Target, a putative phage metallopeptidase domain-containing protein from Candidatus Woesearchaeota archaeon: MVEYTEAPELKERAIKIAGKLNLAHIDFDRVHFYRYTCDTRTCAKITGFFKTLQLAYPHINPFYVITFNDKNFSRVSEQEQNQTILHELLHIPKTFSGEFSKIAHSKIYKKSREFI
Starting antibody Fv, heavy-chain and light-chain variable domains: VH: QVQLTESGPGLVAPSQSLSITCTVSGFSLTKYDIHWVRQPPGKGLEWLVVIGSNGGTHYNSALKSRLSISKDNSKSQVFLKMNSLQTDDTAMYYCARDNYLQYWGQGTTLTVSS VL: DIELTQSPATLSVTPGDSVSLSCRASQSVGYYLHWYQQKSHESPRLLIKYALNLLSGIPSRFSGSGSGTDFTLSINSVETEDFGMYFCQQSREYPFTFGGGTKLEIK

Predicted structure:
């Protein structure tokens, strides 16, 4: 069974990145950060509280969960780690709807790689 | 656009009760938390209470025995009640949205005086 | 309750000066610290959320720094519209609390 632990230090890094890039729409009270370790190729993943879930739970505000696989995430440079964090943040639309941004994944990837 | 508007009685005698209403537009009370904050004339800000999107509440413990909060999602209204008013409850009363209080109403003045 | 202590209580400056306003928390609030401006007879206006994140529409001369217990709001080259009261607020735990404020006034 994969165990998840809270990653407040990754939230701290995400807040700093959001400040540098003026990502003013992100409500960090509703973005949750976790770490895990697993023998998969995944480095990081974002999950949203999508509209179909909101139909079932109409009193829960939209939120996002970002998870980081330390097996892969800890092995890359600090710059690459920051690019990964930004990549996940760029999936959060300006509406903060619980859905993902409609911007093409390739464009999100390109923008995240330009971050130094 | 997001708007919040407070309305209340203005002047109330000591020992009576306050009832003030926050009317919101541009968003749903089923999705956002609403906070109440007060400010005595010439003084700082005091957080009173929050009601969550799910109806859950948290009260400032110093005032909990005298405060109650409720809402009507269909009317887009949040209601604050405070009992046993005293002259030091005289203040501007604001409602605001989000934990970082991004959107504020214009406030409504309460004066507690005989 | 988490107490927020703002210093100085009053800061007298000439337009064009750069200033720093301090907010100190009695225990760590992480990044859950927010800065407001309040002019006479107006509602507070959020400037910075999460200690560092400047709100849309707020001039870039405003910036925030710090985490944990020590926080700073900086204004580079104060303009005449910047005079007024400044408050910090924590949202780490209930009850939410505000600092006592710093008055920024013309010298």
């Amino acid at each position: 069974m994969v165990e998840y632990t809270e990653a407040p230090e990754l939230k701290e890094r995400a807040i700093k990145i959001a400040g540098k890039l003026n990502l003013a729409h992100i409500d960090f009270d509703r973005v949750h950060f976790y770490r895990y370790t697993c023998d998969t190729r995944t480095c990081a993943k974002i999950t949203g509280f999508f509209k179909t879930l909101q139909l079932a739970y109409p009193h829960i505000n939209p939120f996002y969960v970002i998870t980081f696989n330390d097996k892969n995430f800890s092995r890359v440079s600090e710059q690459e780690q920051n690019q990964t964090i930004l990549h996940e943040l760029l999936h959060i639309p300006k509406t903060f709807s619980g859905e993902f941004s409609k911007i093409a994944h390739s464009k999100i990837y390109k923008k995240s790689r330009e971050f130094i | 656009q997001v708007q919040l508007t407070e309305s209340g009685p203005g002047l109330v005698a000591p020992s009576q009760s306050l009832s003030i209403t926050c009317t919101v537009s541009g968003f749903s009370l089923t999705k956002y938390d609403i906070h109440w904050v007060r400010q005595p004339p010439g003084k700082g800000l005091e957080w009173l209470v929050v009601i969550g999107s799910n109806g859950g509440t948290h009260y400032n413990s110093a005032l909990k025995s005298r405060l109650s909060i409720s809402k009507d999602n269909s009317k887009s209204q949040v209601f604050l009640k405070m009992n046993s008013l005293q002259t030091d409850d005289t203040a501007m009363y604001y409602c605001a949205r989000d934990n970082y209080l991004q959107y504020w109403g214009q406030g409504t003045t309460l004066t507690v005086s005989s | 309750d988490i107490e927020l202590t703002q210093s100085p209580a009053t800061l007298s400056v000439t337009p064009g000066d750069s200033v720093s306003l301090s907010c100190r928390a009695s225990q760590s609030v992480g990044y859950y610290l927010h800065w407001y401006q309040q002019k006479s007879h107006e509602s507070p206006r959020l400037l910075i959320k999460y200690a560092l994140n400047l709100l849309s529409g707020i001039p870039s001369r405003f910036s925030g720094s710090g985490s944990g217990t020590d926080f700073t709001l900086s204004i580079n080259s104060v303009e005449t519209e910047d005079f007024g009261m400044y408050f910090c607020q924590q949202s780490r735990e209930y009850p939410f609390t505000f600092g006592g404020g710093t008055k920024l006034e013309i010298k």

Residues are numbered sequentially along each chain, not by an antibody scheme. All structures here are modelled, and whether a replacement strengthens, weakens or preserves binding is a computed judgement, not a laboratory result.

The site combines a helical face of the target (Lys11, Glu12, Ile15, Lys16, Ala18, Gly19) with loops at Asn22-Arg30 and Pro58-Asn61. It is mixed in character: small and greasy around Ala18 and Ala24, basic at Lys11 and Lys16, acidic at Asp27 and Asp29.

In the starting model, the light chain covers the helix and the first loop. Its Tyr31 rests against target Glu12 and Ile15, Tyr32 hydrogen-bonds Lys11, and Leu52 lies against Lys16. Lys49 hydrogen-bonds the backbone of Ala24 and Ile26, while Tyr50 bonds with Asp27, Phe28 and Asp29. The heavy chain adds Lys31, near target Gln54 and Asn61, and Tyr100, against Asp27. Heavy-chain Asp98 also sits near Asp27, an unfavorable pairing of like charges.

Each candidate below carries one replacement and is compared with the parent, meaning the best design so far.

### Light-chain p.Asn53Ile

This CDR-L2 replacement is predicted to be beneficial, and the candidate becomes the parent. Asn53 only grazes target Ile15, Ala18, Gly19 and Phe28. Ile53 settles against Ala18, Ala24 and Phe28. A likely reason is that a nonpolar side chain suits this greasy patch better than a polar amide. Elsewhere, heavy-chain Thr30 now meets His59, and heavy-chain Tyr100 gains a hydrogen bond to Asp27.

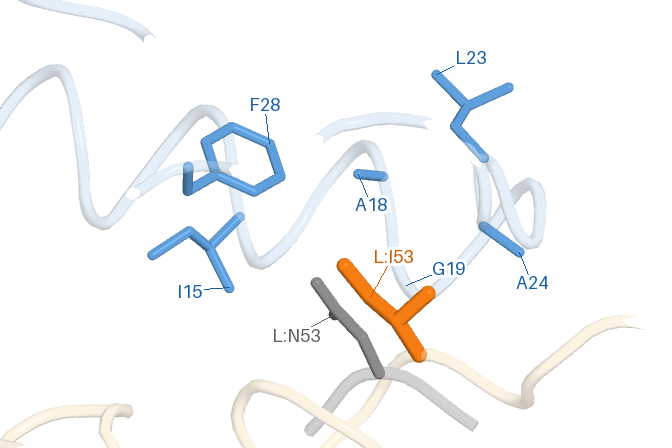
Light-chain p.Asn53Ile, with the old side chain in gray, the new one in orange and target residues including Ala18, Ala24 and Phe28 in blue. Dashes in these pictures mark polar contacts in a single prediction; the text follows the consensus of the predictions, so the two can differ.

### Light-chain p.Tyr32Arg

Predicted affinity decreases with this CDR-L1 replacement, so the parent stays. Tyr32 sits close to target Lys11 and Asp29, touching both lightly. Arg32 forms a salt bridge with Asp29 but also brings its positive charge near Lys11. Repulsion from Lys11 may cost more than the salt bridge returns.

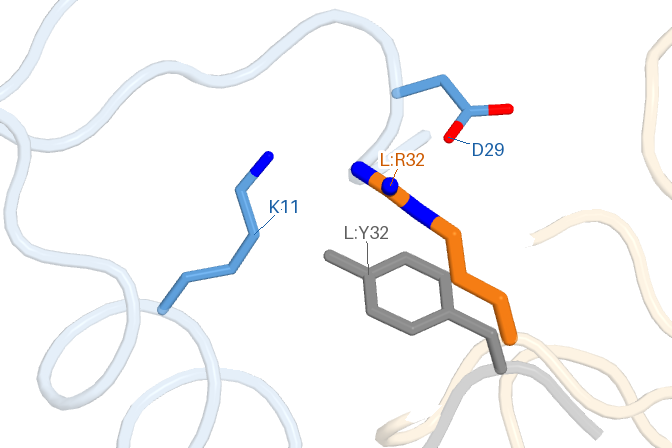
Light-chain p.Tyr32Arg beside target Lys11 and Asp29.

### Heavy-chain p.Lys31Leu

This CDR-H1 replacement is expected to help, and the candidate is the new parent. Lys31 hydrogen-bonds target Gln54 and lies against Asn61, while its backbone bonds with Asn61. Leu31 gives up Gln54, keeps the backbone bond, and spreads over His59, Ile60 and Asn61. The added nonpolar contact plausibly outweighs the lost polar one. It also outweighs two losses elsewhere: heavy-chain Asn99 no longer rests on Asp29, and light-chain Tyr50 drops its bond to the backbone of Phe28.

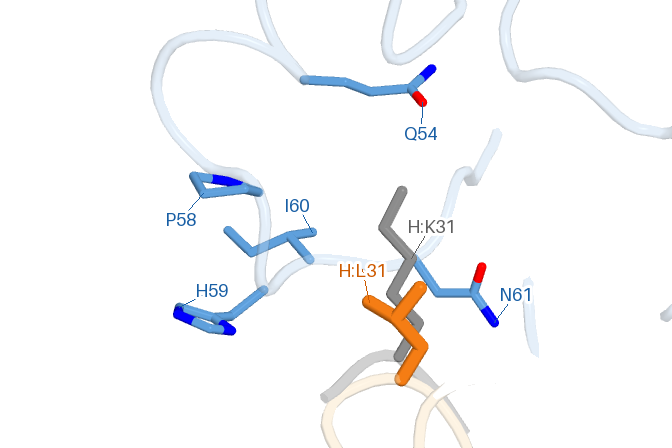
Heavy-chain p.Lys31Leu near target Gln54, His59, Ile60 and Asn61.

### Light-chain p.Ser56Asn

This replacement, late in CDR-L2, is predicted to be neutral, and the parent is kept. Ser56 has only marginal contact with target Ala24, and Asn56 has the same. Swapping one small polar residue for another at the rim probably gives the interface little to respond to.

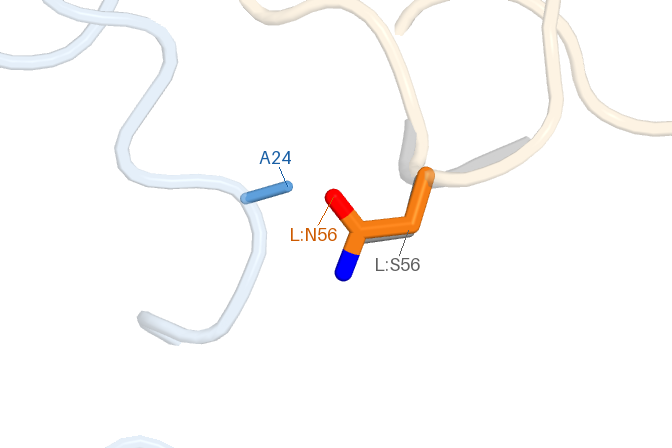
Light-chain p.Ser56Asn and target Ala24.

### Light-chain p.Tyr50Leu

The replacement is expected to hurt, so the parent is unchanged. In CDR-L2, Tyr50 lies against target Ile15 and Phe28 and hydrogen-bonds both the side chain and the backbone of Asp29. Leu50 keeps the two nonpolar contacts but loses both bonds, since it has no hydroxyl. That loss is the likeliest cause. Heavy-chain Tyr100 also comes away from Asp27, and heavy-chain Asp98 is no longer close to it.

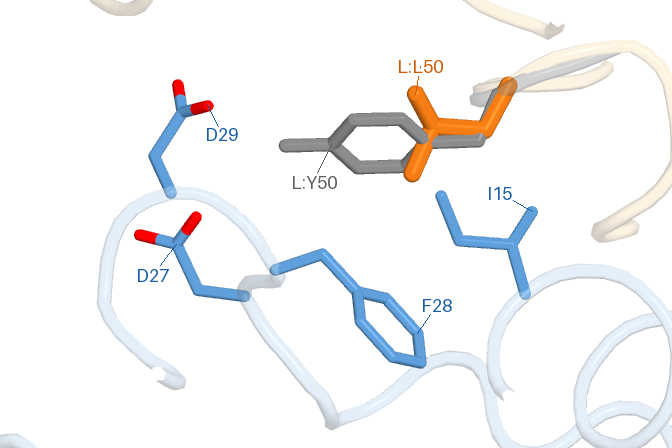
Light-chain p.Tyr50Leu with target Ile15, Asp27, Phe28 and Asp29.

### Heavy-chain p.Tyr32His

Predicted affinity decreases here, and the parent remains in place. Tyr32 in CDR-H1 rests against target Asn61; the smaller His32 makes only glancing contact with Asn61 and Arg30. Its neighbor Leu31 loses His59 and Ile60, and heavy-chain Tyr100 loses its bond to Asp27. One small gain, a light-chain Tyr50 bond to the backbone of Phe28, doesn't compensate. The reduced bulk may leave this edge less well supported.

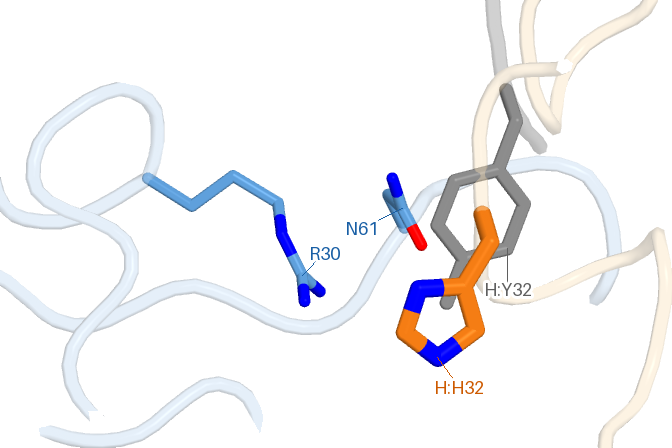
Heavy-chain p.Tyr32His near target Arg30 and Asn61.

### Light-chain p.Tyr32Ser

This candidate is predicted to be deleterious, so the parent carries on. Tyr32 hydrogen-bonds target Lys11, whereas Ser32 has no lasting contact with the target. The short side chain probably cannot reach. Light-chain Tyr31 and Leu52 pick up contacts with Lys16 and Ile15, but others disappear: heavy-chain Leu31 with Ile60, heavy-chain Tyr100's bond to Asp27, and light-chain Tyr50 with Ile15.

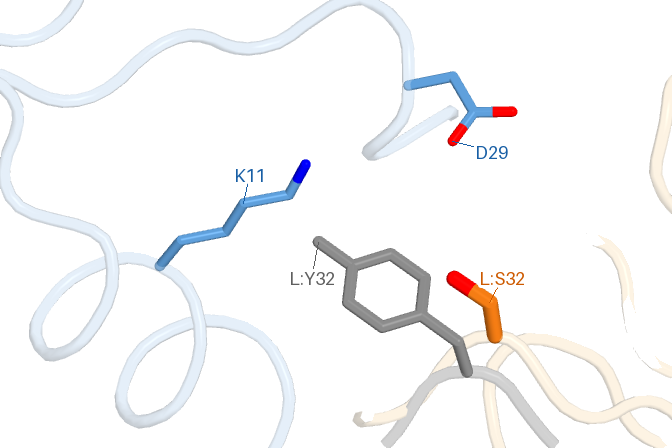
Light-chain p.Tyr32Ser with target Lys11 and Asp29.

### Light-chain p.Ile53Ser

Predicted affinity falls sharply, and the parent stands. Ile53 lies against target Ala18, Ala24 and Phe28; Ser53 retains only Ala24. Light-chain Lys49 also loses its bond to the backbone of Ile26. New contacts from light-chain Tyr50, Leu52 and Leu54 don't make up for this. A small polar side chain presumably fills the nonpolar patch poorly.

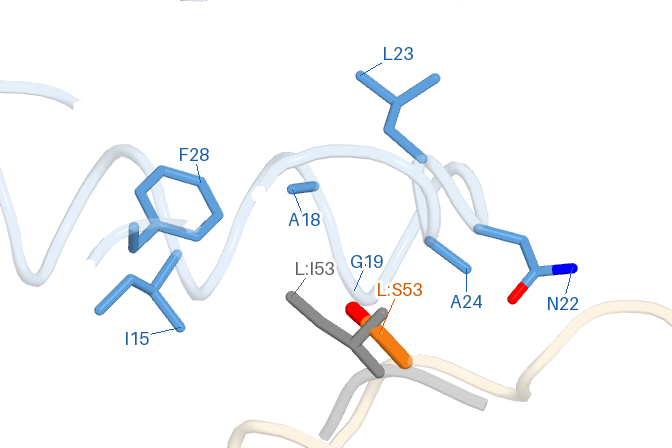
Light-chain p.Ile53Ser against target residues including Ala18, Ala24 and Phe28.

### Heavy-chain p.Tyr100Phe

The replacement is predicted to be neutral, leaving the parent as it was. In CDR-H3, Tyr100 both lies against target Asp27 and hydrogen-bonds it. Phe100 keeps the contact without the bond, and light-chain Tyr50 gains a bond to the backbone of Phe28. The aromatic ring seems to matter more here than the hydroxyl.

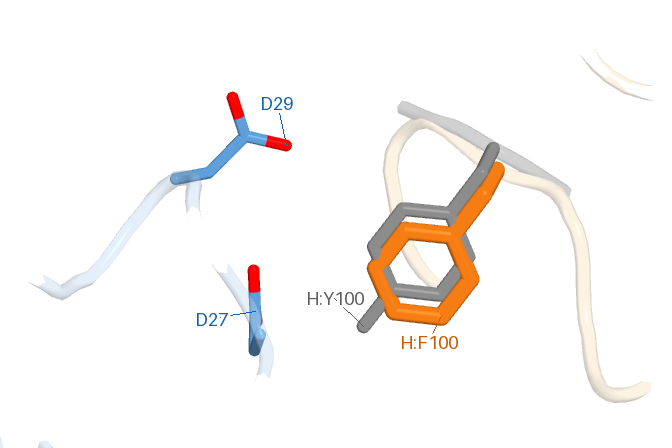
Heavy-chain p.Tyr100Phe beside target Asp27 and Asp29.

### Light-chain p.Leu52Ser

This one is expected to hurt, and the parent is retained. Leu52 in CDR-L2 lies along target Lys16. Ser52 loses that contact and merely skims Ile15 and Gly19. Reduced size is the simplest explanation, as serine offers little surface to cover the helix.

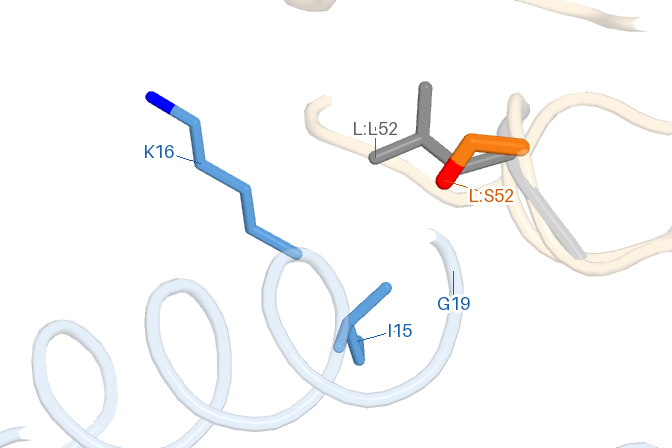
Light-chain p.Leu52Ser with target Ile15, Lys16 and Gly19.

### Heavy-chain p.Thr30Arg

No real change in binding is predicted, so the parent keeps its place. Thr30, in CDR-H1, rests against target His59, and so does Arg30. The larger, charged side chain makes no additional contact, which fits the flat result.

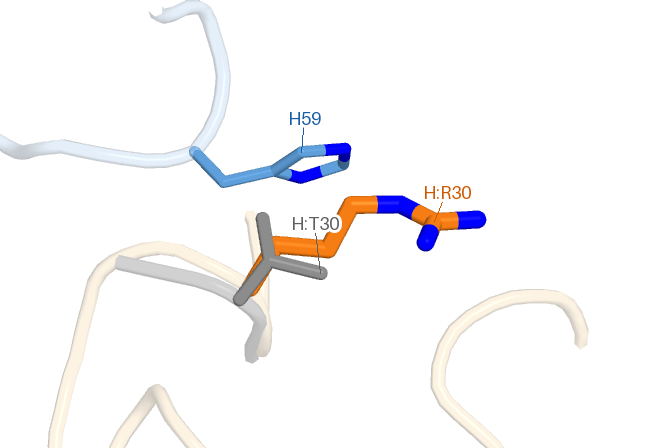
Heavy-chain p.Thr30Arg and target His59.

### Light-chain p.Leu54Glu

Predicted affinity decreases, and the parent is not replaced. Leu54 in CDR-L2 has slight contact with target Asn22 and Ala24, and Glu54 has the same, so the contacts don't explain the drop. A negative charge may simply be less comfortable than a nonpolar side chain here, but that is a guess.

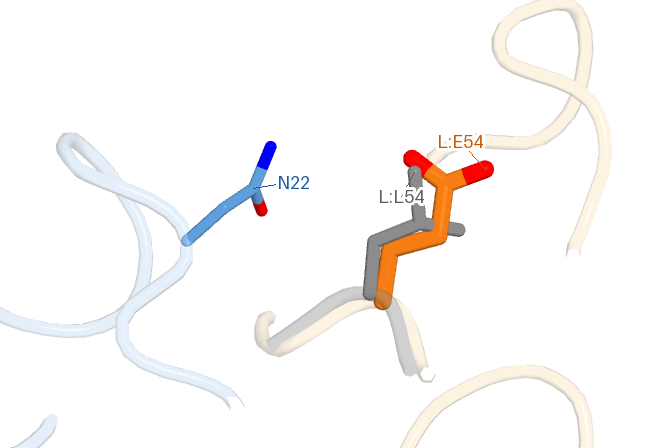
Light-chain p.Leu54Glu near target Asn22.

### Light-chain p.Tyr50Arg

The predicted effect is strongly deleterious, and the parent is untouched. Tyr50 lies against target Ile15 and Phe28 and bonds with Asp29. With Arg50, the model doesn't settle on a trustworthy arrangement of the complex, so no new contacts can be read. Positive charge might look attractive beside Asp27 and Asp29, yet it evidently doesn't replace what the tyrosine provides in the model.

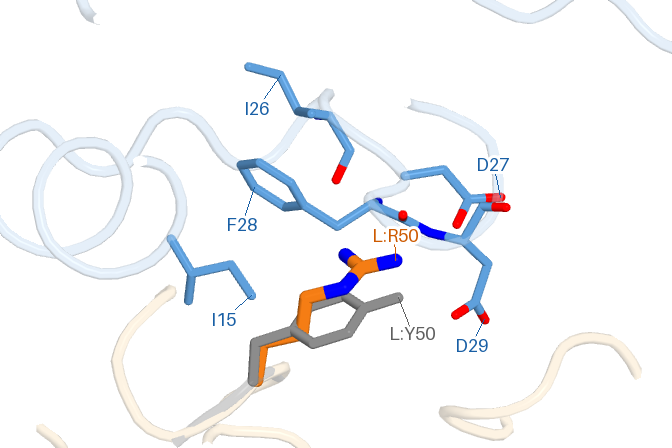
Light-chain p.Tyr50Arg laid onto the earlier design's pose, with target residues including Ile15, Phe28 and Asp29.

### Light-chain p.Lys49Gly

A large loss of affinity is predicted, so the parent survives. Lys49 is a framework residue, but its side chain hydrogen-bonds the backbone of target Ala24 and Ile26 and lies against Ala24. Gly49, with no side chain to do any of this, has no lasting contact. Heavy-chain Leu31 also leaves Ile60, and heavy-chain Tyr100 loses its bond to Asp27.

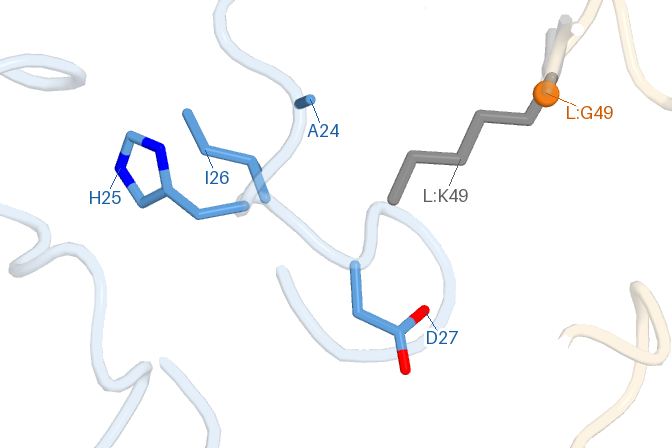
Light-chain p.Lys49Gly with target Ala24, His25, Ile26 and Asp27.

### Light-chain p.Tyr50Asp

This replacement is expected to hurt badly, and the parent holds. Tyr50's contacts with target Ile15 and Phe28 shrink to a light touch with Asp50, and both bonds to Asp29 vanish. The smaller side chain also carries a negative charge into a region that already holds Asp27 and Asp29, so repulsion probably contributes.

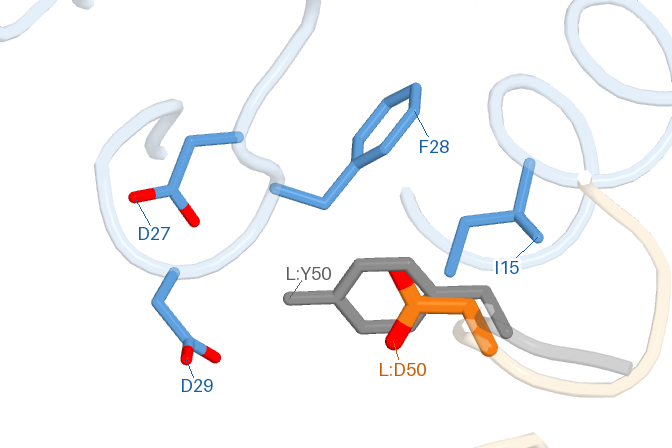
Light-chain p.Tyr50Asp with target Ile15, Asp27, Phe28 and Asp29.

### Light-chain p.Leu52Gln

Predicted affinity drops heavily, and the parent stays put. Both Leu52 and Gln52 lie against target Lys16, so the contacts alone don't account for the size of the loss. The polar amide may be a poorer fit than leucine's nonpolar side chain, though this remains uncertain.

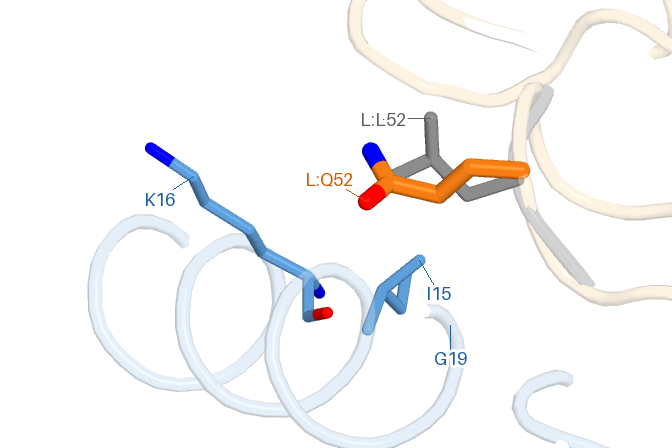
Light-chain p.Leu52Gln with target Ile15, Lys16 and Gly19.

### Light-chain p.Leu52Met

The candidate is predicted to be deleterious, so the parent persists. Met52 keeps target Lys16 and adds Gly19, while the backbone of light-chain Leu54 gains a bond to Asn22. More contacts with a worse prediction means the contacts don't explain this result. Methionine's greater flexibility is one possible cost.

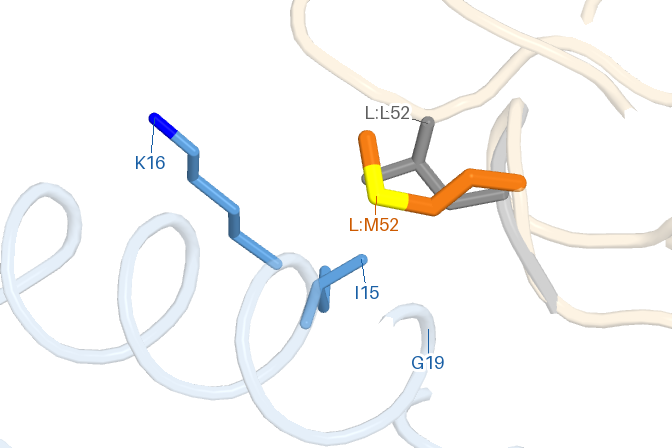
Light-chain p.Leu52Met with target Ile15, Lys16 and Gly19.

### Heavy-chain p.Thr30Leu

The prediction is neutral, and the parent remains. Thr30 rests against target His59, while Leu30 makes only slight contact. Losing part of this contact costs nothing noticeable, suggesting that the position contributes little.

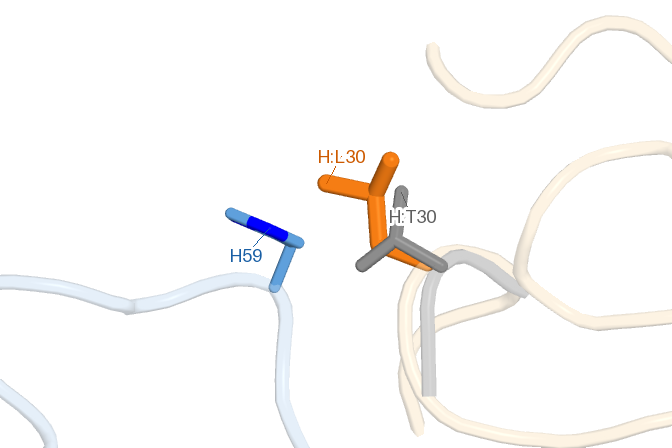
Heavy-chain p.Thr30Leu and target His59.

### The resulting design and what this target wants

The overall best design carries light-chain p.Asn53Ile and heavy-chain p.Lys31Leu, and is predicted to bind far better than the starting antibody: VH: QVQLTESGPGLVAPSQSLSITCTVSGFSLTLYDIHWVRQPPGKGLEWLVVIGSNGGTHYNSALKSRLSISKDNSKSQVFLKMNSLQTDDTAMYYCARDNYLQYWGQGTTLTVSS VL: DIELTQSPATLSVTPGDSVSLSCRASQSVGYYLHWYQQKSHESPRLLIKYALILLSGIPSRFSGSGSGTDFTLSINSVETEDFGMYFCQQSREYPFTFGGGTKLEIK

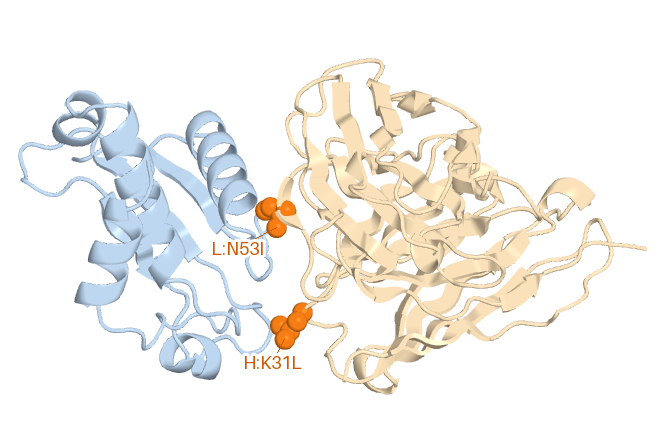
The whole final complex, with the target in pale blue, the binder in pale orange and the side chains that differ from the start as orange spheres.

The predictions favor a light chain that covers the helix and first loop closely. At light-chain 53, they favor a nonpolar side chain against target Ala18, Ala24 and Phe28; asparagine and serine both do worse than isoleucine. At light-chain 50, tyrosine is preferred because it combines nonpolar contact with hydrogen bonds to Asp29. Leucine supplies only the first, and neither arginine nor aspartate is tolerated.

Light-chain Lys49 is worth keeping for its reach to the backbone of Ala24 and Ile26, although only glycine tests it. Light-chain Tyr32 also appears worth keeping near Lys11: serine falls short, and arginine brings like charges together. Leucine is the best residue tried at light-chain 52, for reasons the contacts only partly reveal. At light-chain 54, a negative charge is best avoided.

On the heavy chain, the predictions favor leucine over lysine at 31, against His59, Ile60 and Asn61, and tyrosine over histidine at 32. Position 100 accepts tyrosine or phenylalanine, so an aromatic ring appears sufficient there. Heavy-chain 30 and light-chain 56 look permissive for the residues tried, which makes them better places for variation than for seeking affinity.